# Shaping a minibinder for the SOCS5 SH2 domain

Our target was the SH2 domain of suppressor of cytokine signaling 5 (SOCS5) from Bos taurus.

Target sequence: CYWGVMDRYEAEALLEGKPEGTFLLRDSAQEDYLFSVSFRRYNRSLHARIEQWNHNFSFDAHDPCVFHSSTVTGLLEHYKDPSSCMFFEPLLTISL

Starting binder sequence: PPSPEEEAAYLFADQVAAETAADFEDALRRTEALLRRPGVPRRTRRDLRRLRRRFRRILRAMQ

Modelled complex:
Amino acid sequence: CYWGVMDRYEAEALLEGKPEGTFLLRDSAQEDYLFSVSFRRYNRSLHARIEQWNHNFSFDAHDPCVFHSSTVTGLLEHYKDPSSCMFFEPLLTISL
Amino acid sequence: PPSPEEEAAYLFADQVAAETAADFEDALRRTEALLRRPGVPRRTRRDLRRLRRRFRRILRAMQ
């Protein structure tokens, strides 16, 4: 699921027309972050930065109630099930 | 028009492109507008309050 160097517009092209929860992992365009996910939810392609702090990954490093994982793989696996996600959080069901 | 859930997902995802206090102030303003809409489900409202808290925290850290 890791696609390397890719901007969000390239990710949108790959995700166009794909079903809900289709996602890919890519390098972040921002220097302070290593990775981003691009995913299909609500009939659109959306993007979220993976934040890293204190050896853990999450989509919100400063919210202790948000899921944190010591591995990127573990983070993505948590977001596979929509019942585990808030409606605004990523849905990462189907790896592109 | 998008549902409150869809709009909130867009606001969360748009922060990938957001770089300035003005970007996050706009996101906060839009989140607050969603919270004022009638008929927003209780679960959605709870999650919108969490999103509002996130944007407020980010703005505070930038100032």
């Amino acid at each position: 699921c890791y696609w390397g160097v890719m901007d969000r517009y390239e990710a949108e092209a790959l995700l166009e027309g794909k079903p809900e929860g289709t996602f890919l992992l890519r390098d972040s365009a921002q220097e302070d972050y290593l990775f981003s996910v691009s995913f299909r939810r609500y009939n659109r392609s959306l993007h979220a930065r993976i934040e890293q702090w204190n050896h853990n990954f999450s989509f919100d490093a400063h919210d202790p109630c948000v899921f944190h994982s010591s591995t990127v793989t573990g983070l993505l696996e948590h977001y596979k099930d929509p019942s585990s996600c808030m409606f605004f959080e990523p849905l990462l069901t189907i790896s592109l | 028009p998008p549902s409150p859930e869809e709009e909130a997902a867009y606001l969360f995802a748009d922060q990938v492109a957001a770089e300035t206090a003005a970007d996050f102030e706009d996101a906060l303003r839009r989140t607050e507008a969603l919270l004022r809409r009638p008929g927003v489900p209780r679960r959605t409202r709870r999650d919108l309050r969490r999103l509002r808290r996130r944007f407020r925290r980010i703005l505070r850290a930038m100032q």

Every structure here was predicted by computer, and every outcome was calculated from the modelled interface rather than measured.

## The acidic loop and the arginine site

The first design made the change R57Q in the binder's third helix, and predicted binding was reduced. The arginine had formed a salt bridge with D60, in an acidic loop of the target, and rested against that loop's H62. Glutamine is polar but uncharged, so it could not supply that salt bridge. This was the likely cost, although the new model was too uncertain to show where the glutamine went.

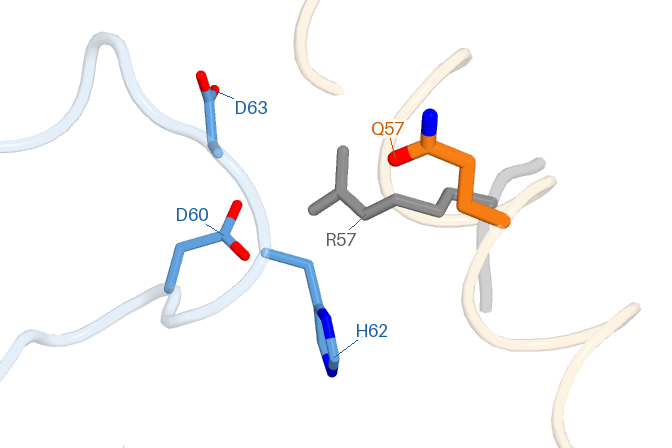
R57Q is shown with the old side chain in gray, the new one in orange, and target residues D60, H62 and D63 in blue. Here and below, any dashes link polar atoms that lie close in one sampled model; only those that persist from model to model count as bonds in the text.

Over in the binder's first helix, V16E left predicted binding essentially unchanged. The valine had lain against target H47, A48 and R49. Glutamate kept those neighbors and added salt bridges to target R8 and R26, plus a hydrogen bond to target S36. Why no gain? Across the interface, binder R50 lost its salt bridge to target D63, which may have offset the new bonds. The starting sequence remained the best design so far.

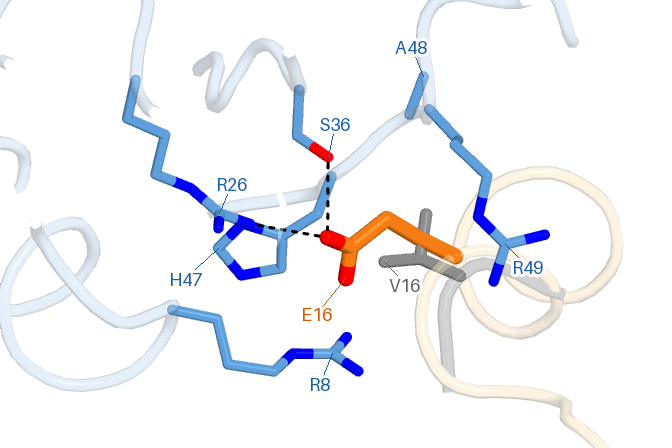
V16E is shown among target residues R8, R26, S36, H47, A48 and R49.

## Along the third helix

With L48P in the binder, the modelled interface deteriorated. The leucine had touched target F87, and the proline variant could not be placed reliably. Proline lacks the backbone hydrogen that a helix uses to bond one turn to the next, so it may have disturbed the helix as well as removing a hydrophobic contact.

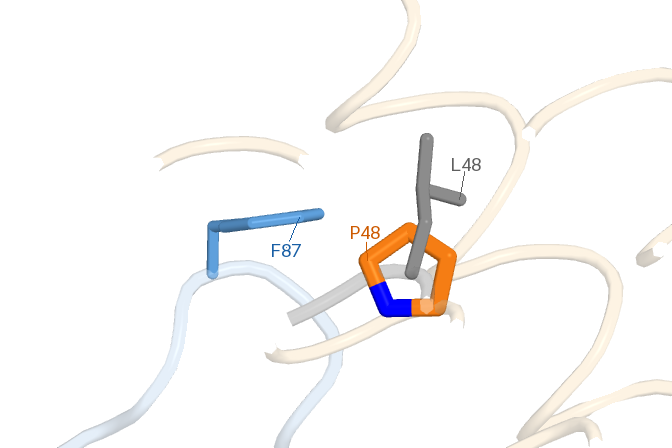
L48P is shown beside target F87.

Back at binder position 57, R57V made predicted binding weaker. No trustworthy arrangement emerged, but a short, neutral valine has neither the charge that paired with target D60 nor the length that had brought arginine alongside target H62.

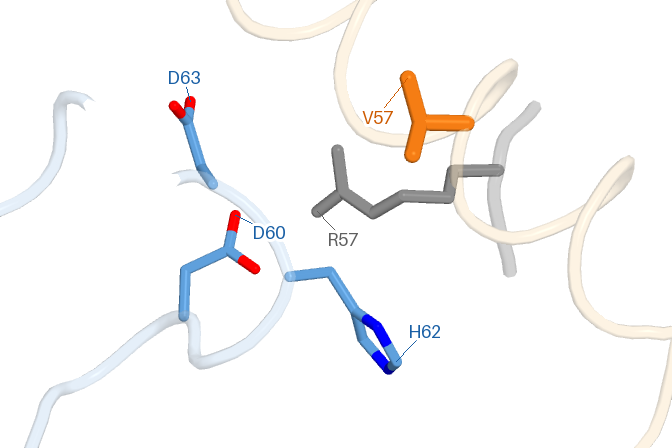
R57V is shown near target D60, H62 and D63.

One turn earlier in the helix came R54I, and computed binding went down. Binder R54 had bridged two target acids, E51 and D60. The isoleucine's position was uncertain, but an oily side chain offers carboxylates neither charge nor hydrogen bonds, and that plausibly explained the result.

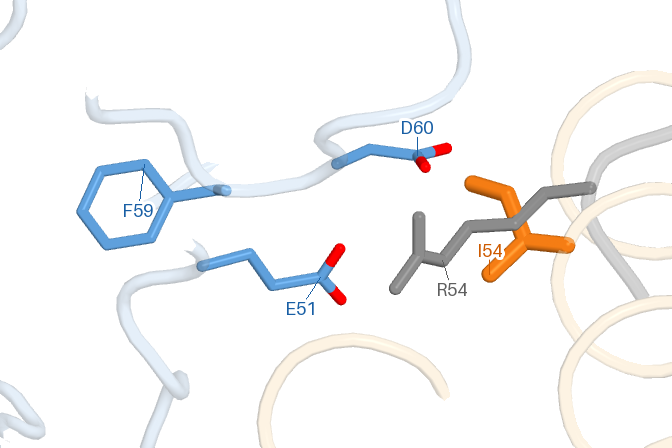
R54I is shown with target E51, F59 and D60.

The next design, R57A, was also expected to hurt. It cut the binder's side chain back to a methyl group, and again the geometry was unresolved. So a polar, a branched and a small replacement had all fallen short of arginine. The simplest reading was that each lacked the positive charge for target D60.

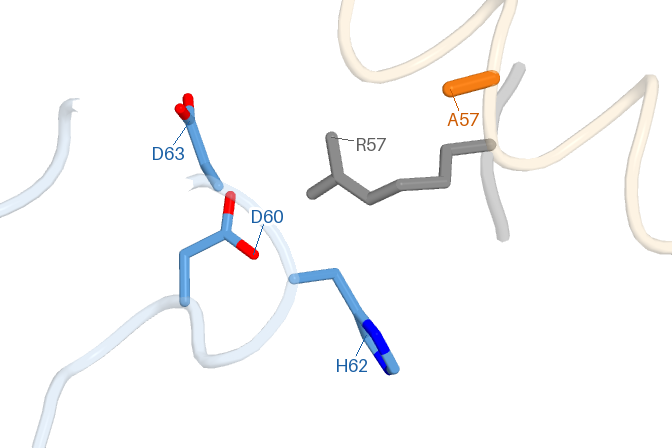
R57A is shown near target D60, H62 and D63.

## Around the target's paired phenylalanines

What about the binder change L51F? Predicted binding was weaker. Leucine had nestled against target F88, one of two adjacent phenylalanines in a loop. Aromatic rings can pair well, but a larger, stiffer side chain may not have fitted here. The model was not dependable enough to confirm that.

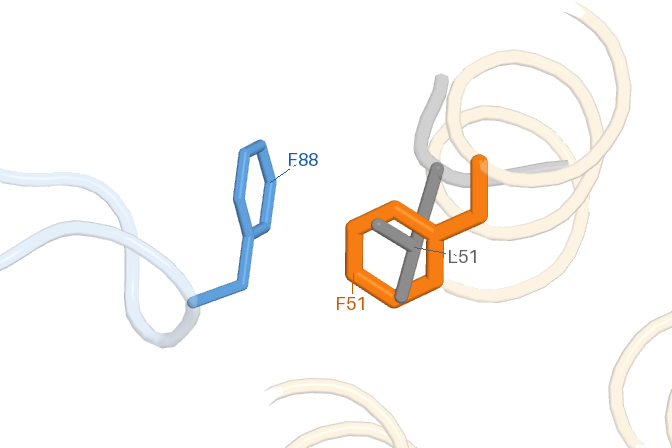
L51F is shown beside target F88.

In the first helix, A9P left computed binding about level. The binder's alanine had sat against target Y42 and F88, while the proline's contacts could not be established. The structures therefore did not explain why a residue so awkward in helices was tolerated. The starting sequence stayed in place.

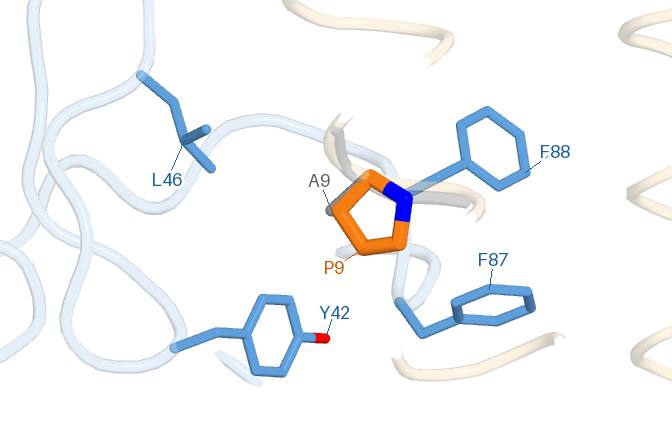
A9P is shown with target Y42, L46, F87 and F88.

Then came D47G in the binder's third helix, and predicted binding improved greatly. The aspartate had pressed against target M86, F87 and F88, whereas glycine only grazed them. How could less contact be better? Holding a charge against a hydrophobic patch strips away water without offering a partner, and removing the side chain probably relieved that penalty.

The binder's first helix gained contacts too: F12 met target E89, D14 made a backbone hydrogen bond with target H47, and E19 bonded to target Q30. Binder R50 lost touch with target M86. This became the best design so far, and D47G was carried forward.

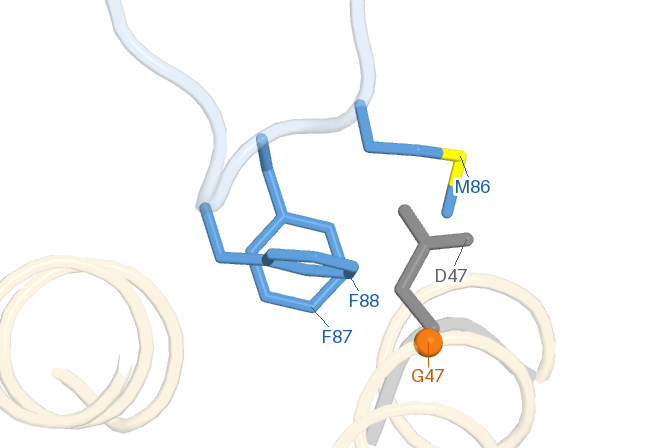
D47G is shown facing target M86, F87 and F88.

On that background, E5V near the start of the binder reduced predicted binding. Glutamate had leaned on target F87, presumably through the carbon portion of its side chain, and the shorter valine found no lasting partner. Binder E6, A9 and Y10 also lost contacts with target Y42, F88 and L46, respectively, and binder R54 came near the like charge of target R49. Reach seemed to matter more here than hydrophobicity, and E5 stayed.

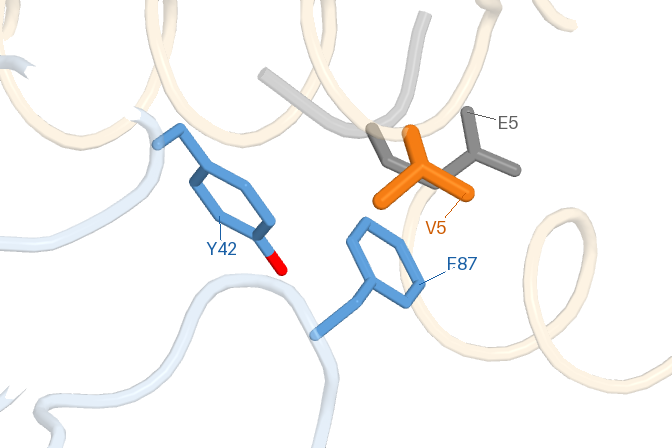
E5V is shown near target Y42 and F87.

## The target's strand and the sites on either side

With A13S in the binder's first helix, the modelled interface improved. Like alanine, serine touched target L46, but it also made a hydrogen bond to the backbone of target H47, in a strand. The contacts recently gained by binder F12, D14 and E19 disappeared, so the new bond apparently outweighed them. A13S joined D47G in the best design so far.

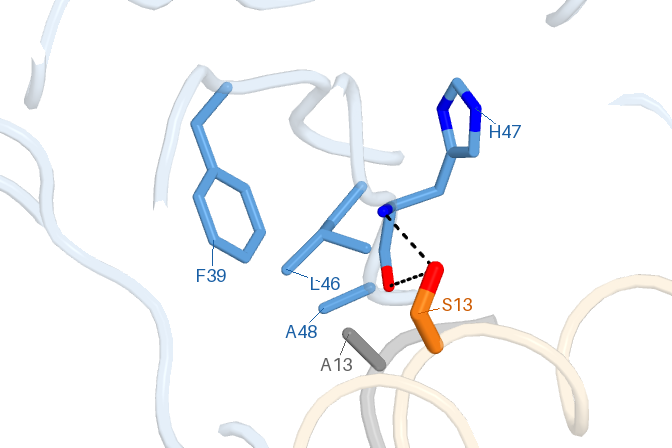
A13S is shown with target F39, L46, H47 and A48.

In the third helix, G47R sent computed binding sharply down. The binder's glycine had scarcely brushed target M86, F87 and F88, and the arginine variant gave no credible placement. Both a negative and a positive side chain had now fared much worse than glycine, suggesting that this spot disliked charge, bulk or both. Glycine was retained.

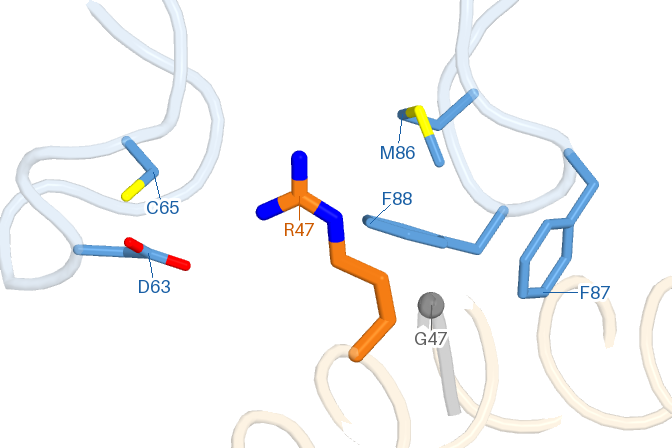
G47R is shown with target D63, C65, M86, F87 and F88.

The next design repeated V16E, now in a binder carrying G47 and S13, and predicted binding was stronger. As before, glutamate kept valine's contacts with target H47, A48 and R49, while adding salt bridges to target R8 and R26 and a hydrogen bond to target S36. Two arginines and a hydroxyl are natural company for a carboxylate.

This time, binder R50 held on to target D63. Binder S13, A17 and A18 also gained hydrogen bonds involving the backbone with target R8, Q30 and R49, respectively, although binder A9 parted from target F88. The value of the same change evidently depended on the surrounding sequence. V16E was carried forward.

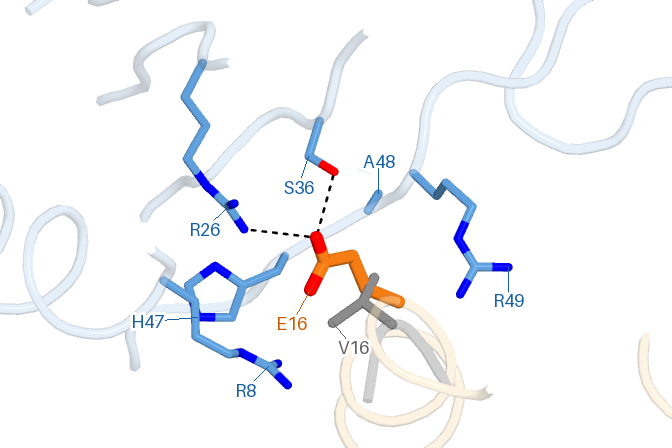
V16E is shown with target R8, R26, S36, H47, A48 and R49.

## A binder loop and the end of the first helix

P41S, in a loop of the binder, made no appreciable difference to computed binding. Neither proline nor serine had a persistent contact with the target, which fitted the flat result. The change was not kept.

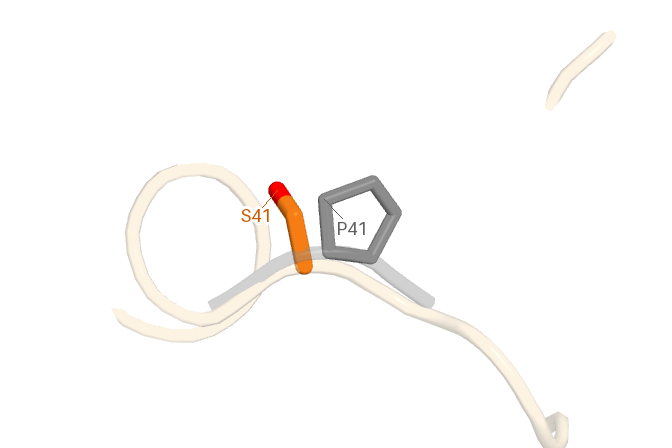
P41S is shown with no target residue close enough to be drawn.

At the end of the binder's first helix, A17M likewise left predicted binding about the same. Alanine had made a backbone hydrogen bond to target Q30, while methionine lay against target R8 instead. It looked like an even trade, and the alanine remained.

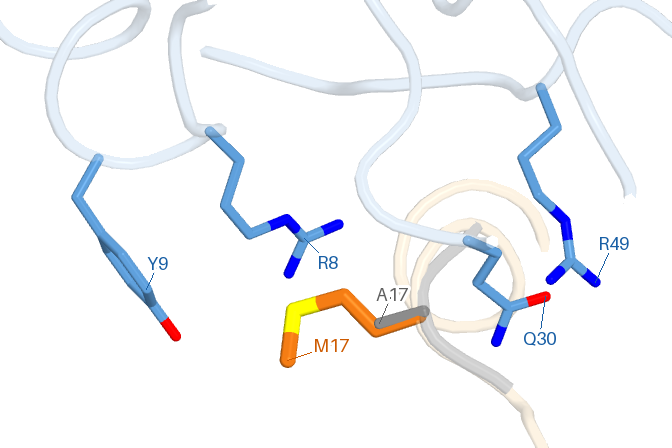
A17M is shown near target R8, Y9, Q30 and R49.

## Across the binder's helical faces

When the binder took the change A9Y, the modelled interface deteriorated. Alanine had touched just target Y42. Tyrosine reached target F39, R41, Y42, L46, F88 and E89, and hydrogen-bonded to the backbone of that last residue. That sounds attractive, but consider target F87, which lost its contacts with binder E5, A8 and T44 as E5 moved over to target Y42 and F88. The large ring may have won its own contacts at its neighbors' expense, and it was dropped.

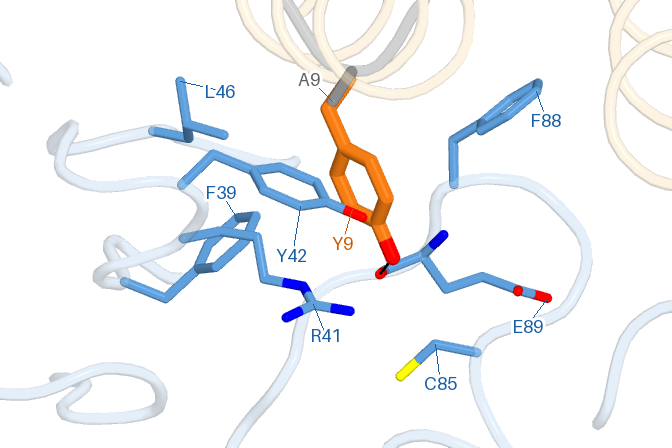
A9Y is shown among target F39, R41, Y42, L46, C85, F88 and E89.

Predicted binding was far weaker with D14P. The binder's aspartate had only skimmed target R8, and proline made no consistent contact, so little was lost directly. Nearby, however, binder Y10 and S13 both came away from target L46, and S13 lost its backbone hydrogen bond to target R8. Proline probably distorted the part of the first helix that held those residues in place.

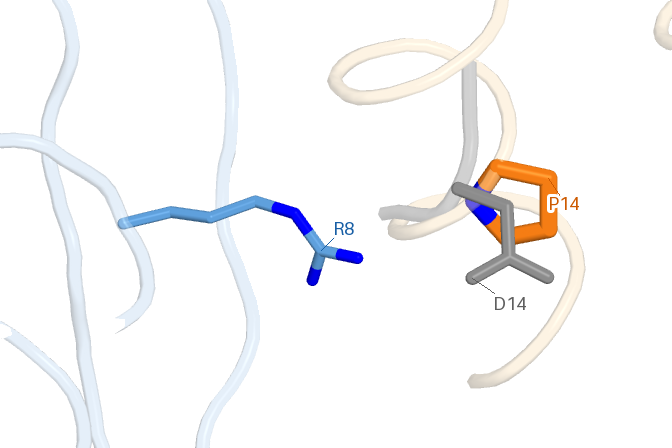
D14P is shown near target R8.

In the third helix, L48W lowered computed binding. Tryptophan made fuller contact with target F87, which the binder's leucine by now touched only lightly. Binder A9 and R50 also reached target F88, and R50 gained a salt bridge to target E89. These contacts did not explain the decline, though fitting so large a ring may have introduced strain. Leucine was kept.

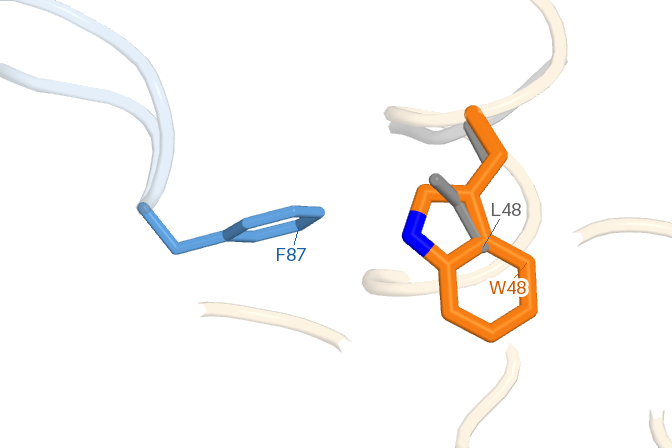
L48W is shown beside target F87.

S13A restored the binder's original alanine, and predicted binding was greatly reduced. Alanine touched target L46 and H47, and binder A9 regained target F88, but serine's hydrogen bonds to target R8 and the H47 backbone were gone. Removing serine cost more than adding it had gained before E16 arrived, which suggested that binder S13 and E16 supported each other around target R8.

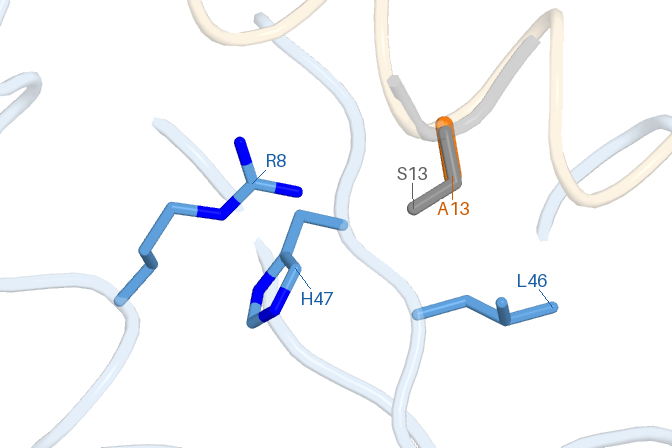
S13A is shown with target R8, L46 and H47.

## The whole interface

The best design overall carried A13S, V16E and D47G. Its predicted binding was far stronger than that of the start, and its interface was modelled with confidence.

Final binder sequence: PPSPEEEAAYLFSDQEAAETAADFEDALRRTEALLRRPGVPRRTRRGLRRLRRRFRRILRAMQ

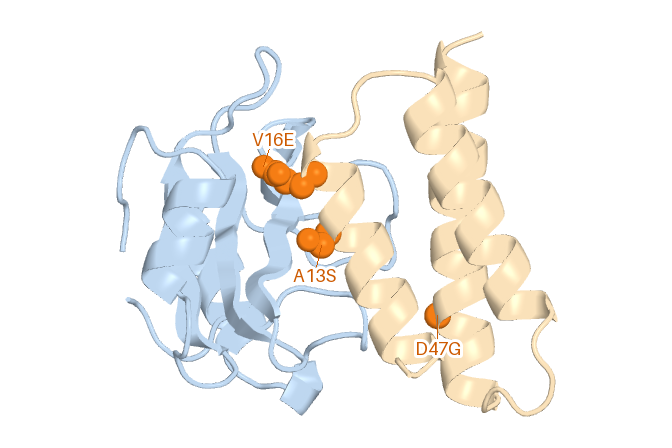
The final complex is shown with the target in pale blue, the binder in pale orange, and the side chains changed by A13S, V16E and D47G as orange spheres.

So what did this target want from a binder? In the first helix, the predictions favored serine at position 13, bonding to the target's backbone at H47, together with glutamate at 16, reaching target R8, R26 and S36. In the third helix, they favored long, positive side chains, with binder R54 and R57 facing target D60, R54 also reaching target E51, and R50 paired with target D63.

Around target F87 and F88, the predictions favored a modest, close fit. On the binder, that meant the reach of glutamate at 5, a small residue at 9, leucines at 48 and 51, and glycine rather than a charged side chain at 47. Binder A8, F12 and T44 also lined this patch, though they were never varied.

The changes to avoid, by these predictions, were neutral replacements at binder positions 54 and 57, large aromatic rings at 9, 48 and 51, and proline within the helices at 14 and 48. Extra contact alone was no guarantee of stronger predicted binding: a side chain had to suit the target's local chemistry and work with the rest of the binder.